Designing a nanobody against a Devosia DUF6894 protein

The site on this DUF6894 domain-containing protein from Devosia posed a mixed chemical problem. Its strands presented aromatic rings among small polar side chains, while an adjoining loop set a methionine beside an asparagine. A binder had to cover the greasy parts without leaving polar groups stripped of water and short of partners.

Target sequence: MPTYYFNVRQVNGTTTNETYAAEFADDEAARQEAGVAIAEMGRDTASLVGAMEFEVVVTTMNGHEIARRWARFVADDYR

Starting nanobody: QVQLQESGGGLVQAGGSLTLSCAVSGLTSDDYNIGWFRQAPGKEREFVAAIILSDDRTYYTDSVKGRFTISRDNAKNTVFLQMNSLKPEDTAVYYCAAADLSDPYDDPDDEDSAYWGQGTQVTVSS

This is the structural model for those sequences.
């Protein structure tokens, strides 16, 4: 099964960058995982106040970008 | 032509450590993904870890994250895999591989489009 690289950036008061690799049957499966990952990240950080930004970029081992997902989540505790 | 030579394999007890080296020659730039794969008897070859030479980004498979560290020597064209907390299931032939990130090829699923070393055996005894 082909290997895909995931580059994850999250901004929620501080910027974090994480990387991981995973094997998927094809590009479409990896694209679907990027979508799942960004949704889970939003859910995991929904208790924070302020603006939160997430970006997941998926590449092949040869450097070809096959997916980019981003989301912005804004949470106000007052008003 | 890119050439890769692995070294540092051997026999180690569970919980032990080994450092693998990959000597790389023939690189035309720093636009390369250099990585380690492993193949245990009767299994398919699997990805272990990789480093992007241009910016030192690293990638790990889940089963080795926190135990293995990939790095490189900036003064030498050598990539290292530090393997700690070794387990019997880490027993495999470890291969170094290089992919040219500037290559116009558009088949991300073709592992045969990479350059490969001959492999080094790692055996972890319990």
């Amino acid at each position: 099964m082909p290997t895909y690289y995931f580059n994850v950036r999250q901004v929620n008061g501080t910027t974090t960058n994480e990387t991981y690799a995973a094997e998927f049957a094809d590009d479409e499966a990896a694209r679907q995982e990027a979508g799942v990952a960004i949704a889970e990240m939003g859910r995991d950080t929904a208790s924070l106040v302020g603006a939160m930004e997430f970006e997941v970029v998926v590449t092949t081992m040869n450097g070809h970008e096959i997916a980019r997902r981003w989301a912005r989540f804004v949470a106000d505790d007052y008003r | 032509q890119v050439q890769l030579q692995e070294s540092g394999g051997g026999l180690v007890q569970a919980g032990g450590s080994l450092t693998l080296s990959c000597a790389v020659s023939g690189l035309t730039s720093d636009d390369y993904n250099i990585g380690w794969f492993r193949q245990a008897p009767g299994k398919e070859r699997e990805f272990v870890a990789a480093i992007i030479l241009s910016d030192d980004r690293t990638y790990y498979t889940d089963s080795v994250k926190g135990r293995f560290t990939i790095s490189r020597d900036n003064a030498k064209n050598t990539v290292f895999l530090q393997m700690n907390s070794l387990k019997p299931e880490d027993t495999a032939v470890y291969y170094c591989a290089a992919a040219d990130l500037s290559d116009p090829y558009d088949d991300p699923d073709d592992e045969d489009s990479a350059y490969w070393g001959q492999g080094t055996q790692v055996t972890v005894s319990s």

All structures and binding effects described here were predicted by computation, not measured. Residues are numbered sequentially along each chain, not by an antibody scheme.

In the starting model, binder T58, Y60 and K65 hydrogen-bonded to the target strand carrying T19 and A21. Binder N33, F47 and Y59 gathered around target Y5, binder F37 lay against target M61, and binder L101 met target N62. This design was the first incumbent, the best so far, on which candidates were built and against which they were judged.

Candidate 1 changed R to D at position 57 in CDR2 and came out far behind in the prediction. The arginine had hydrogen-bonded to target N7, whereas the aspartate variant could not be placed reliably on the target. A short, negatively charged side chain may have been poorly accommodated beside these strands.

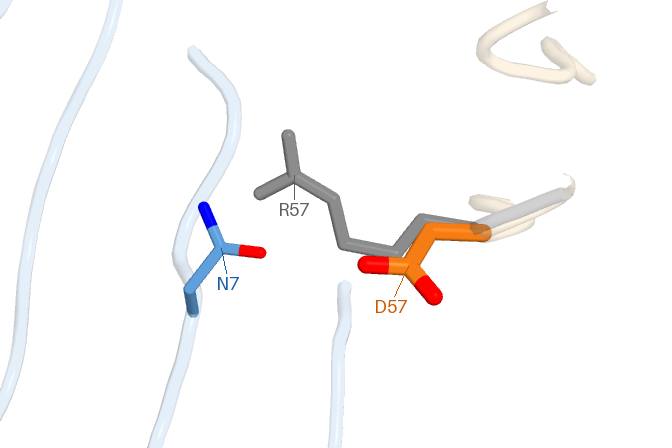
R to D at position 57 near target N7, overlaid on the earlier pose, with the old side chain gray, the new one orange and the target residue blue. Throughout, dashed lines are the polar contacts of just the one model drawn; the description keeps to bonds found in a majority of the models.

Candidate 2 combined Y to H at position 59 in CDR2 with Y to F at position 105 and D to E at position 106 in CDR3, and was predicted to diminish binding sharply. Binder Y59 had rested against target Y5, N7, T19 and Y20 and hydrogen-bonded to N7. Binder Y105 had only grazed target H64, and binder D106 had no lasting partner. No dependable pose emerged; losing Y59 was the likeliest cause, though it was not isolated.

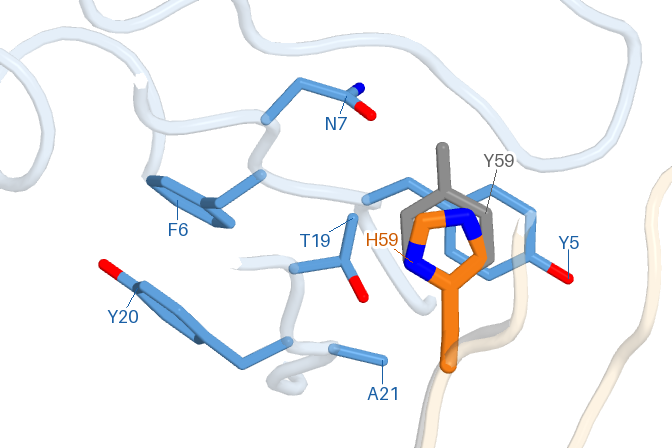
Y to H at position 59, overlaid on the earlier pose among target Y5, N7, T19 and Y20.

Candidate 3, Y to N at position 59 alone, was expected to reduce affinity greatly. The tyrosine's broad contact gave way to an uncertain placement of the whole binder. Asparagine can form hydrogen bonds but cannot cover the same surface, which suggested that the ring mattered.

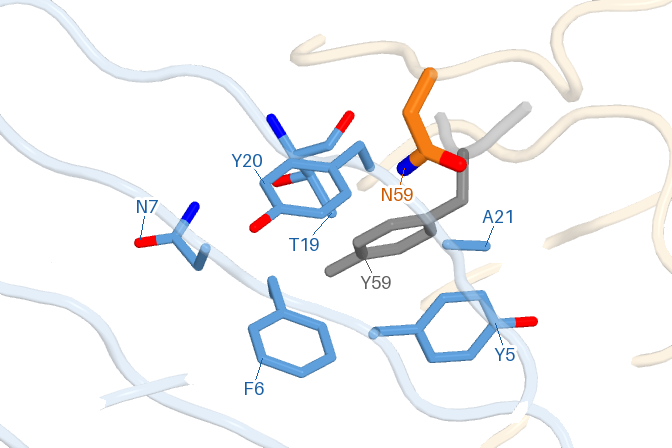
Y to N at position 59, with target Y5, N7, T19 and Y20.

Candidate 4 changed S to W at position 113 in CDR3, and the prediction put it far behind. The serine had only brushed target N62, yet the variant had no convincing pose. That light contact did not explain the loss, although a bulky indole might have disturbed the binder's loop.

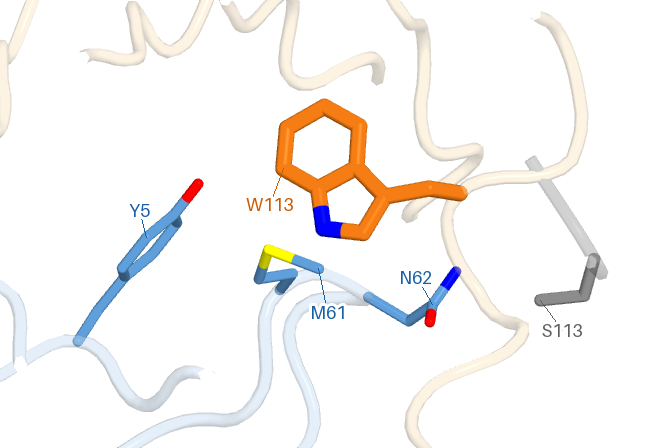
S to W at position 113, superimposed on the earlier pose near target Y5, M61 and N62.

Candidate 5 changed R to T at position 57 and was predicted to boost binding. The arginine's hydrogen bond to target N7 disappeared, leaving threonine in glancing contact with target N7 and T19. Binder Y59 also lost its hydrogen bond and packing with N7, so the contacts offered no clear reason for the gain. Perhaps a neutral, beta-branched residue suited the local backbone better than either arginine or aspartate. The T57 design became the incumbent.

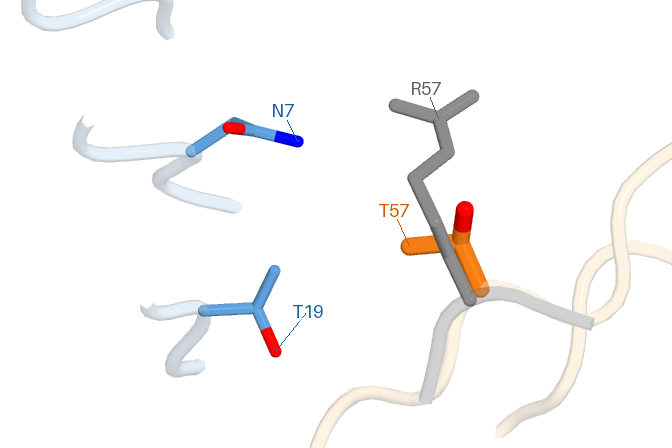
R to T at position 57, beside target N7 and T19.

Candidate 6 brought together I to W at position 52 and T to H at position 58 in CDR2, with L to E at position 101 in CDR3. It fell far behind in the prediction. Binder I52 had skimmed target Y5, the backbone of binder T58 had bonded to target T19, and binder L101 had leaned on target N62. With no reliable new pose, the effects of added bulk and added charge could not be separated.

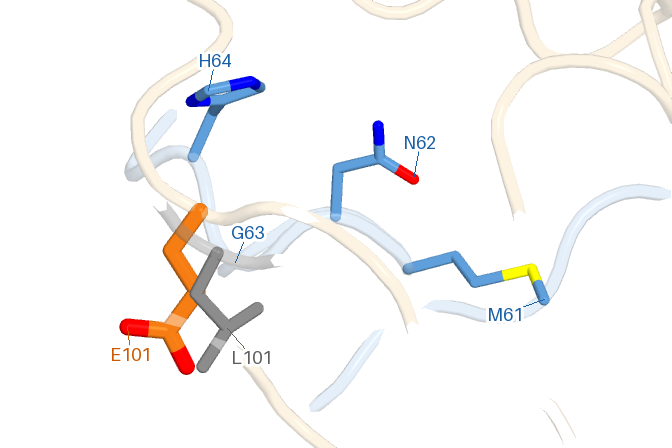
L to E at position 101, beside the target loop from M61 to H64.

Candidate 7 changed E to Q at position 111 and S to G at position 113, both in CDR3, and was expected to reduce affinity substantially. In the incumbent, binder S113 now hydrogen-bonded to target N62, while binder E111 had no steady contact. The variant's binding mode was unresolved. Glycine removes the hydroxyl and loosens the backbone, either of which might have hurt, but the glutamine could also have contributed.

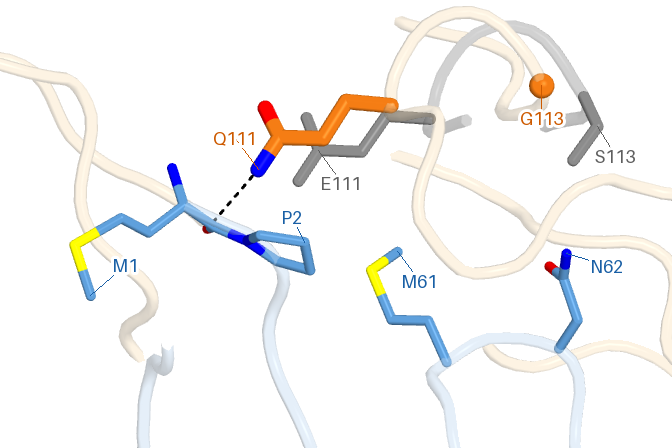
E to Q at position 111 and S to G at position 113, with target M1, P2, M61 and N62.

Candidate 8 carried Y to R at position 59, L to M at position 101 and S to T at position 113, together predicted to diminish binding severely. The tyrosine had covered target Y5, T19 and Y20, and the other two residues had engaged target N62. No trustworthy pose resulted. A flexible, charged arginine was plausibly a poor substitute for the ring, though the blame could not be apportioned.

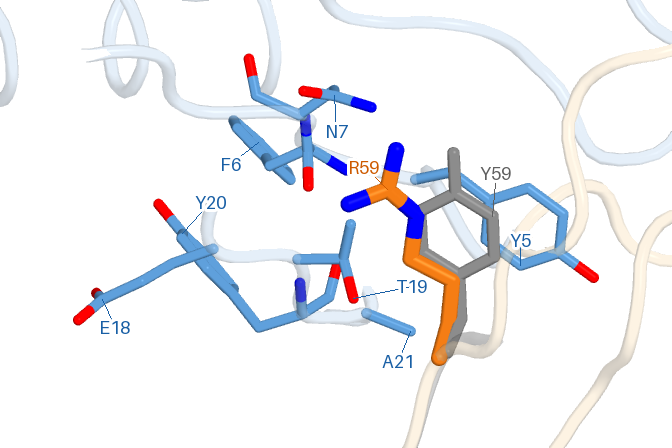
Y to R at position 59, laid onto the earlier pose near target Y5, E18, T19 and Y20.

Candidate 9, N to V at position 33 in CDR1, came out far behind in the prediction. The asparagine had packed against target Y5 and hydrogen-bonded both to it and to the backbone of target M61, bridging strand and loop. Valine's side chain cannot make such bonds, which probably explains why the variant found no settled pose.

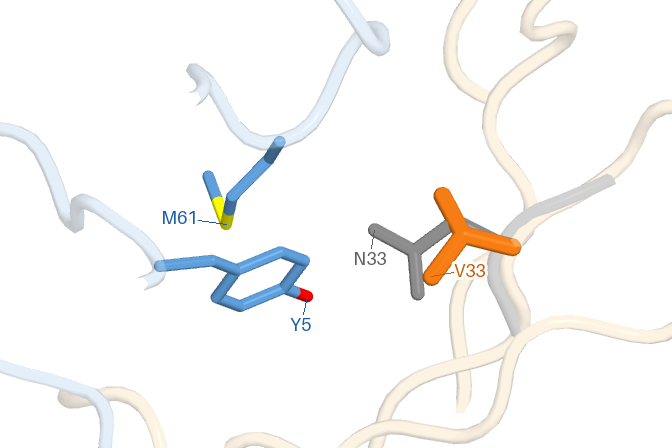
N to V at position 33, overlaid on the earlier pose with target Y5 and M61.

Candidate 10 joined Y to H at position 59 with Y to F at position 105 and D to N at position 109 in CDR3, and was expected to reduce affinity markedly. Binder Y59 had lain across the target strands, binder Y105 had no persistent contact, and binder D109 had sat near the like-charged target D27. The variant could not be positioned with confidence. Any relief of repulsion was apparently outweighed, perhaps by the smaller, more polar ring at position 59.

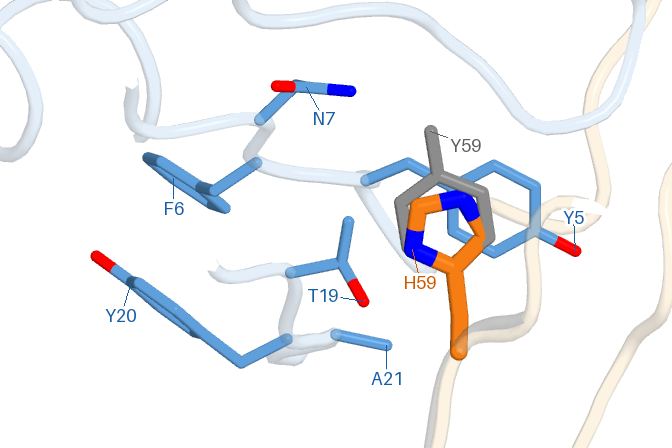
Y to H at position 59, superimposed on the earlier pose beside target Y5, T19 and Y20.

Candidate 11 changed T to D at position 57, L to V at position 101 and S to G at position 113, and trailed far behind in the prediction. The threonine had lightly touched target N7 and T19, while the leucine and serine had both contacted target N62. No clear pose remained. Aspartate at position 57 had already fared badly alone, and shortening the side chains around N62 may have added to the damage.

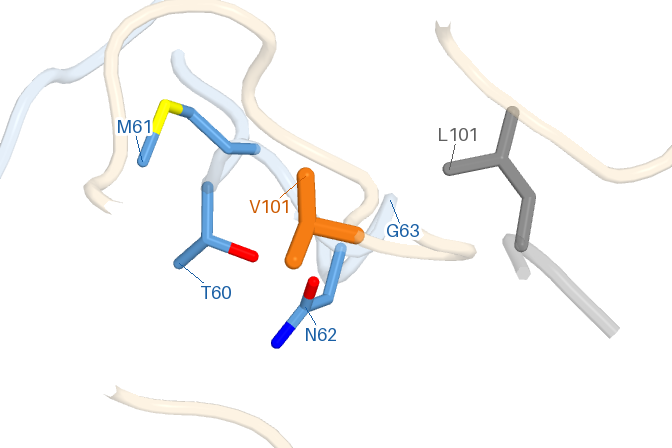
L to V at position 101, laid onto the earlier pose by target T60, M61, N62 and G63.

Candidate 12 combined Y to F at position 59 with P to I at position 104 and Y to V at position 105 in CDR3, and was predicted to diminish binding greatly. Only the tyrosine at 59 had made steady contact, with target Y5, T19 and Y20, and the variant lacked a credible pose. Phenylalanine kept the ring, so the missing hydroxyl or a reshaped CDR3 could have been responsible.

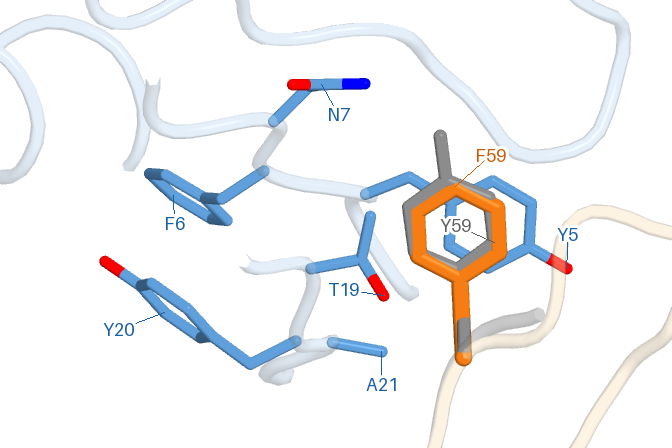
Y to F at position 59, with target Y5, T19 and Y20.

Candidate 13 made the edits Y to F at position 59, L to F at position 101 and P to F at position 104, which were expected to reduce affinity steeply. The old packing against the target strands and target N62 had no reliable counterpart in the new model. Extra aromatic surface was evidently not enough, and removing the proline may have altered the loop's shape.

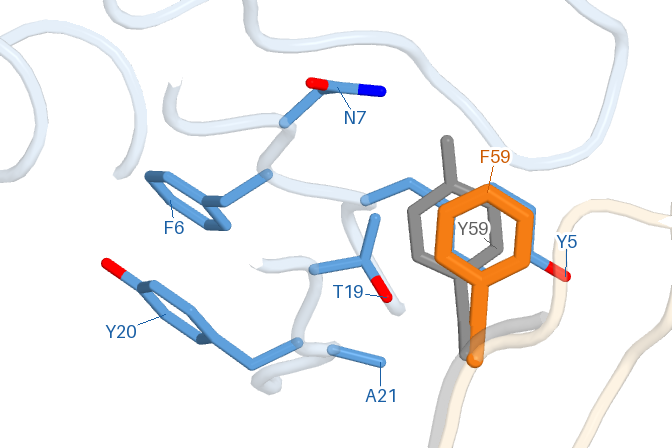
Y to F at position 59, overlaid on the earlier pose among target Y5, T19 and Y20.

Candidate 14 changed I to Q at position 52 and landed far behind in the prediction. The isoleucine had made only marginal contact with target Y5, too little to explain why the variant had no well-defined pose. Its hydrophobic side chain may instead have supported the binder's own CDR2.

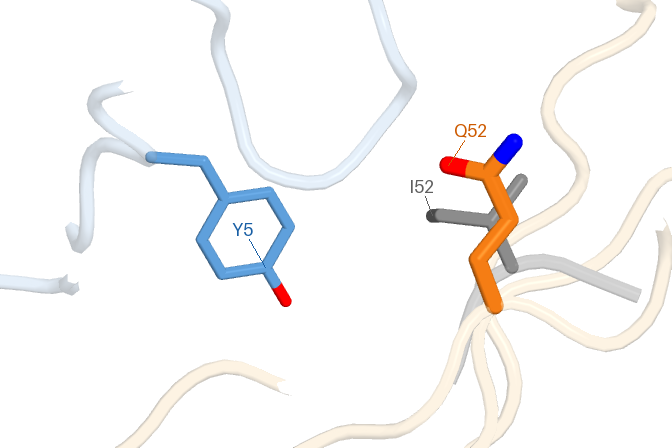
I to Q at position 52, next to target Y5.

Candidate 15 changed D to A at position 106 and D to N at position 109, and was expected to enhance affinity. Binder D106 had grazed target N62 and H64, and the alanine grazed only N62. At position 109, a carboxylate close to target D27 became an amide hydrogen-bonded to it. Turning repulsion into a bond was the most natural explanation, although neither edit was tried alone. Both joined T57 in the new incumbent.

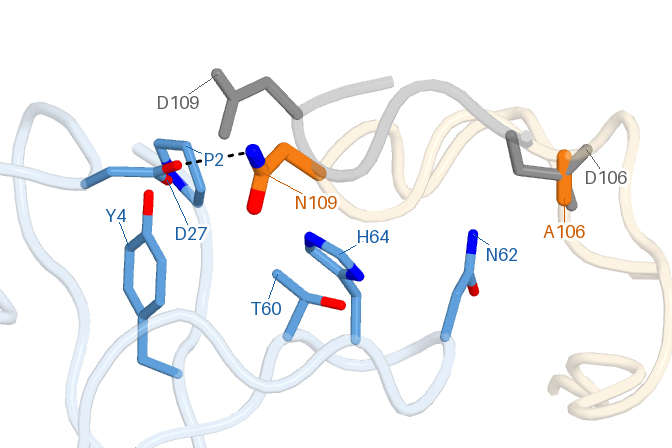
D to N at position 109 and D to A at position 106, with target D27, N62 and H64.

Candidate 16 changed A to P at position 99, A to D at position 106 and P to G at position 108, all in CDR3, and was predicted to diminish binding heavily. Binder A99 had brushed target M61 and N62, and binder A106 had brushed N62. Binder P108 had nestled against target T60 and H64, with a backbone hydrogen bond to T60. The variant's placement was uncertain, perhaps because the edits redistributed the loop's stiffness while restoring a negative charge.

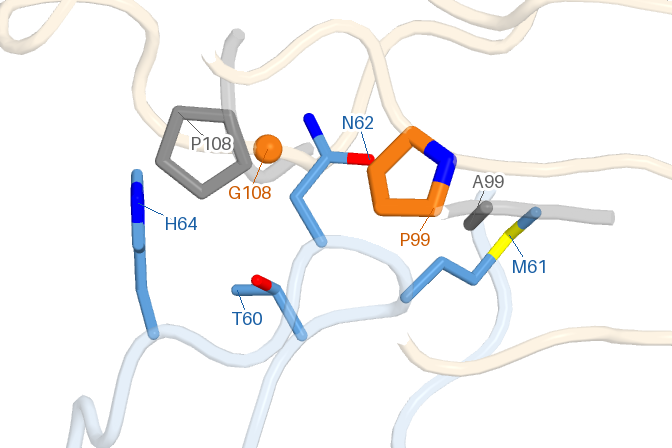
P to G at position 108 and A to P at position 99, with target T60, M61, N62 and H64.

Candidate 17 changed L to M at position 101, P to S at position 108 and A to V at position 114, all in CDR3, and came out ahead in the prediction. Methionine kept the leucine's packing against target N62, serine exchanged the proline's contacts with target T60 and H64 for a hydrogen bond to target D27, and position 114 still had no steady partner. Binder A99 settled onto target M61, and the backbone bond to target N62 passed from binder D107 to D100. The loop seemed to have reseated favorably, even though binder E46 drew near the like-charged target E23. No single edit could be credited, and all three passed into the incumbent.

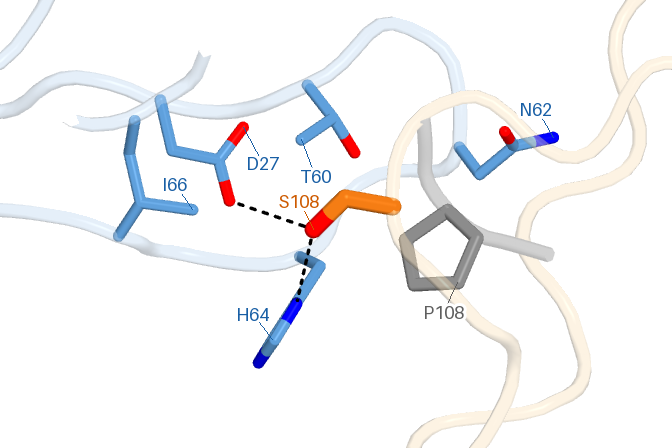
P to S at position 108, with target D27, T60, N62 and H64.

Candidate 18 combined I to P at position 52, N to F at position 109 and S to R at position 113, and was expected to reduce affinity greatly. In the incumbent, binder N109 had lain against target P2 and hydrogen-bonded to target Y4, while binder I52 and S113 lightly touched target Y5 and N62, respectively. The variant adopted a different pose. Its proline made no lasting contact, its phenylalanine met target F6, V8, Y20, E33 and A37, and its arginine formed a salt bridge with target E18 and rested on target Y20. These attractive-looking contacts apparently did not compensate for the arrangement they replaced.

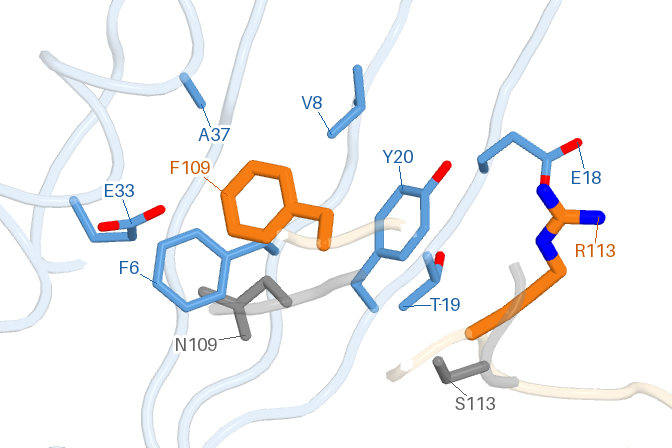
N to F at position 109 and S to R at position 113 near target F6, V8, E18 and Y20, with the old binder laid onto the new pose.

The best design overall was candidate 17, which carried T57, M101, A106, S108, N109 and V114 in place of the starting residues. It came out far ahead of the start in the prediction, with moderate confidence in its modelled interface.

Final nanobody: QVQLQESGGGLVQAGGSLTLSCAVSGLTSDDYNIGWFRQAPGKEREFVAAIILSDDTTYYTDSVKGRFTISRDNAKNTVFLQMNSLKPEDTAVYYCAAADMSDPYADSNDEDSVYWGQGTQVTVSS

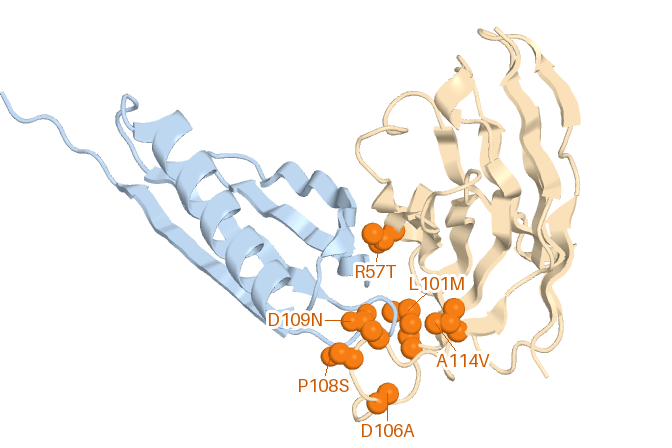
The final complex, with the target pale blue, the binder pale orange and the side chains that differ from the start as orange spheres.

Along the target strands, the predictions favored an amide at binder position 33 to bridge target Y5 and M61, and tyrosine at position 59 to cover target Y5, T19 and Y20. Every candidate replacing that tyrosine fell far behind, though only asparagine was tried alone. They also favored hydrophobic isoleucine at position 52 and small, neutral threonine at 57. The binder's framework aromatics F37 and F47, and the backbone pairing of binder Y60 with target A21, helped carry the modelled interface but were never edited.

In CDR3, the predictions favored a combination: small A99 against target M61, a flexible nonpolar side chain at 101 against target N62, alanine at 106, and neutral hydrogen-bonding residues at 108 and 109 facing target D27 and Y4. They argued against aspartate at position 57 or near target D27, against bulk at position 113, and against trading well-placed polar groups for more hydrophobic surface.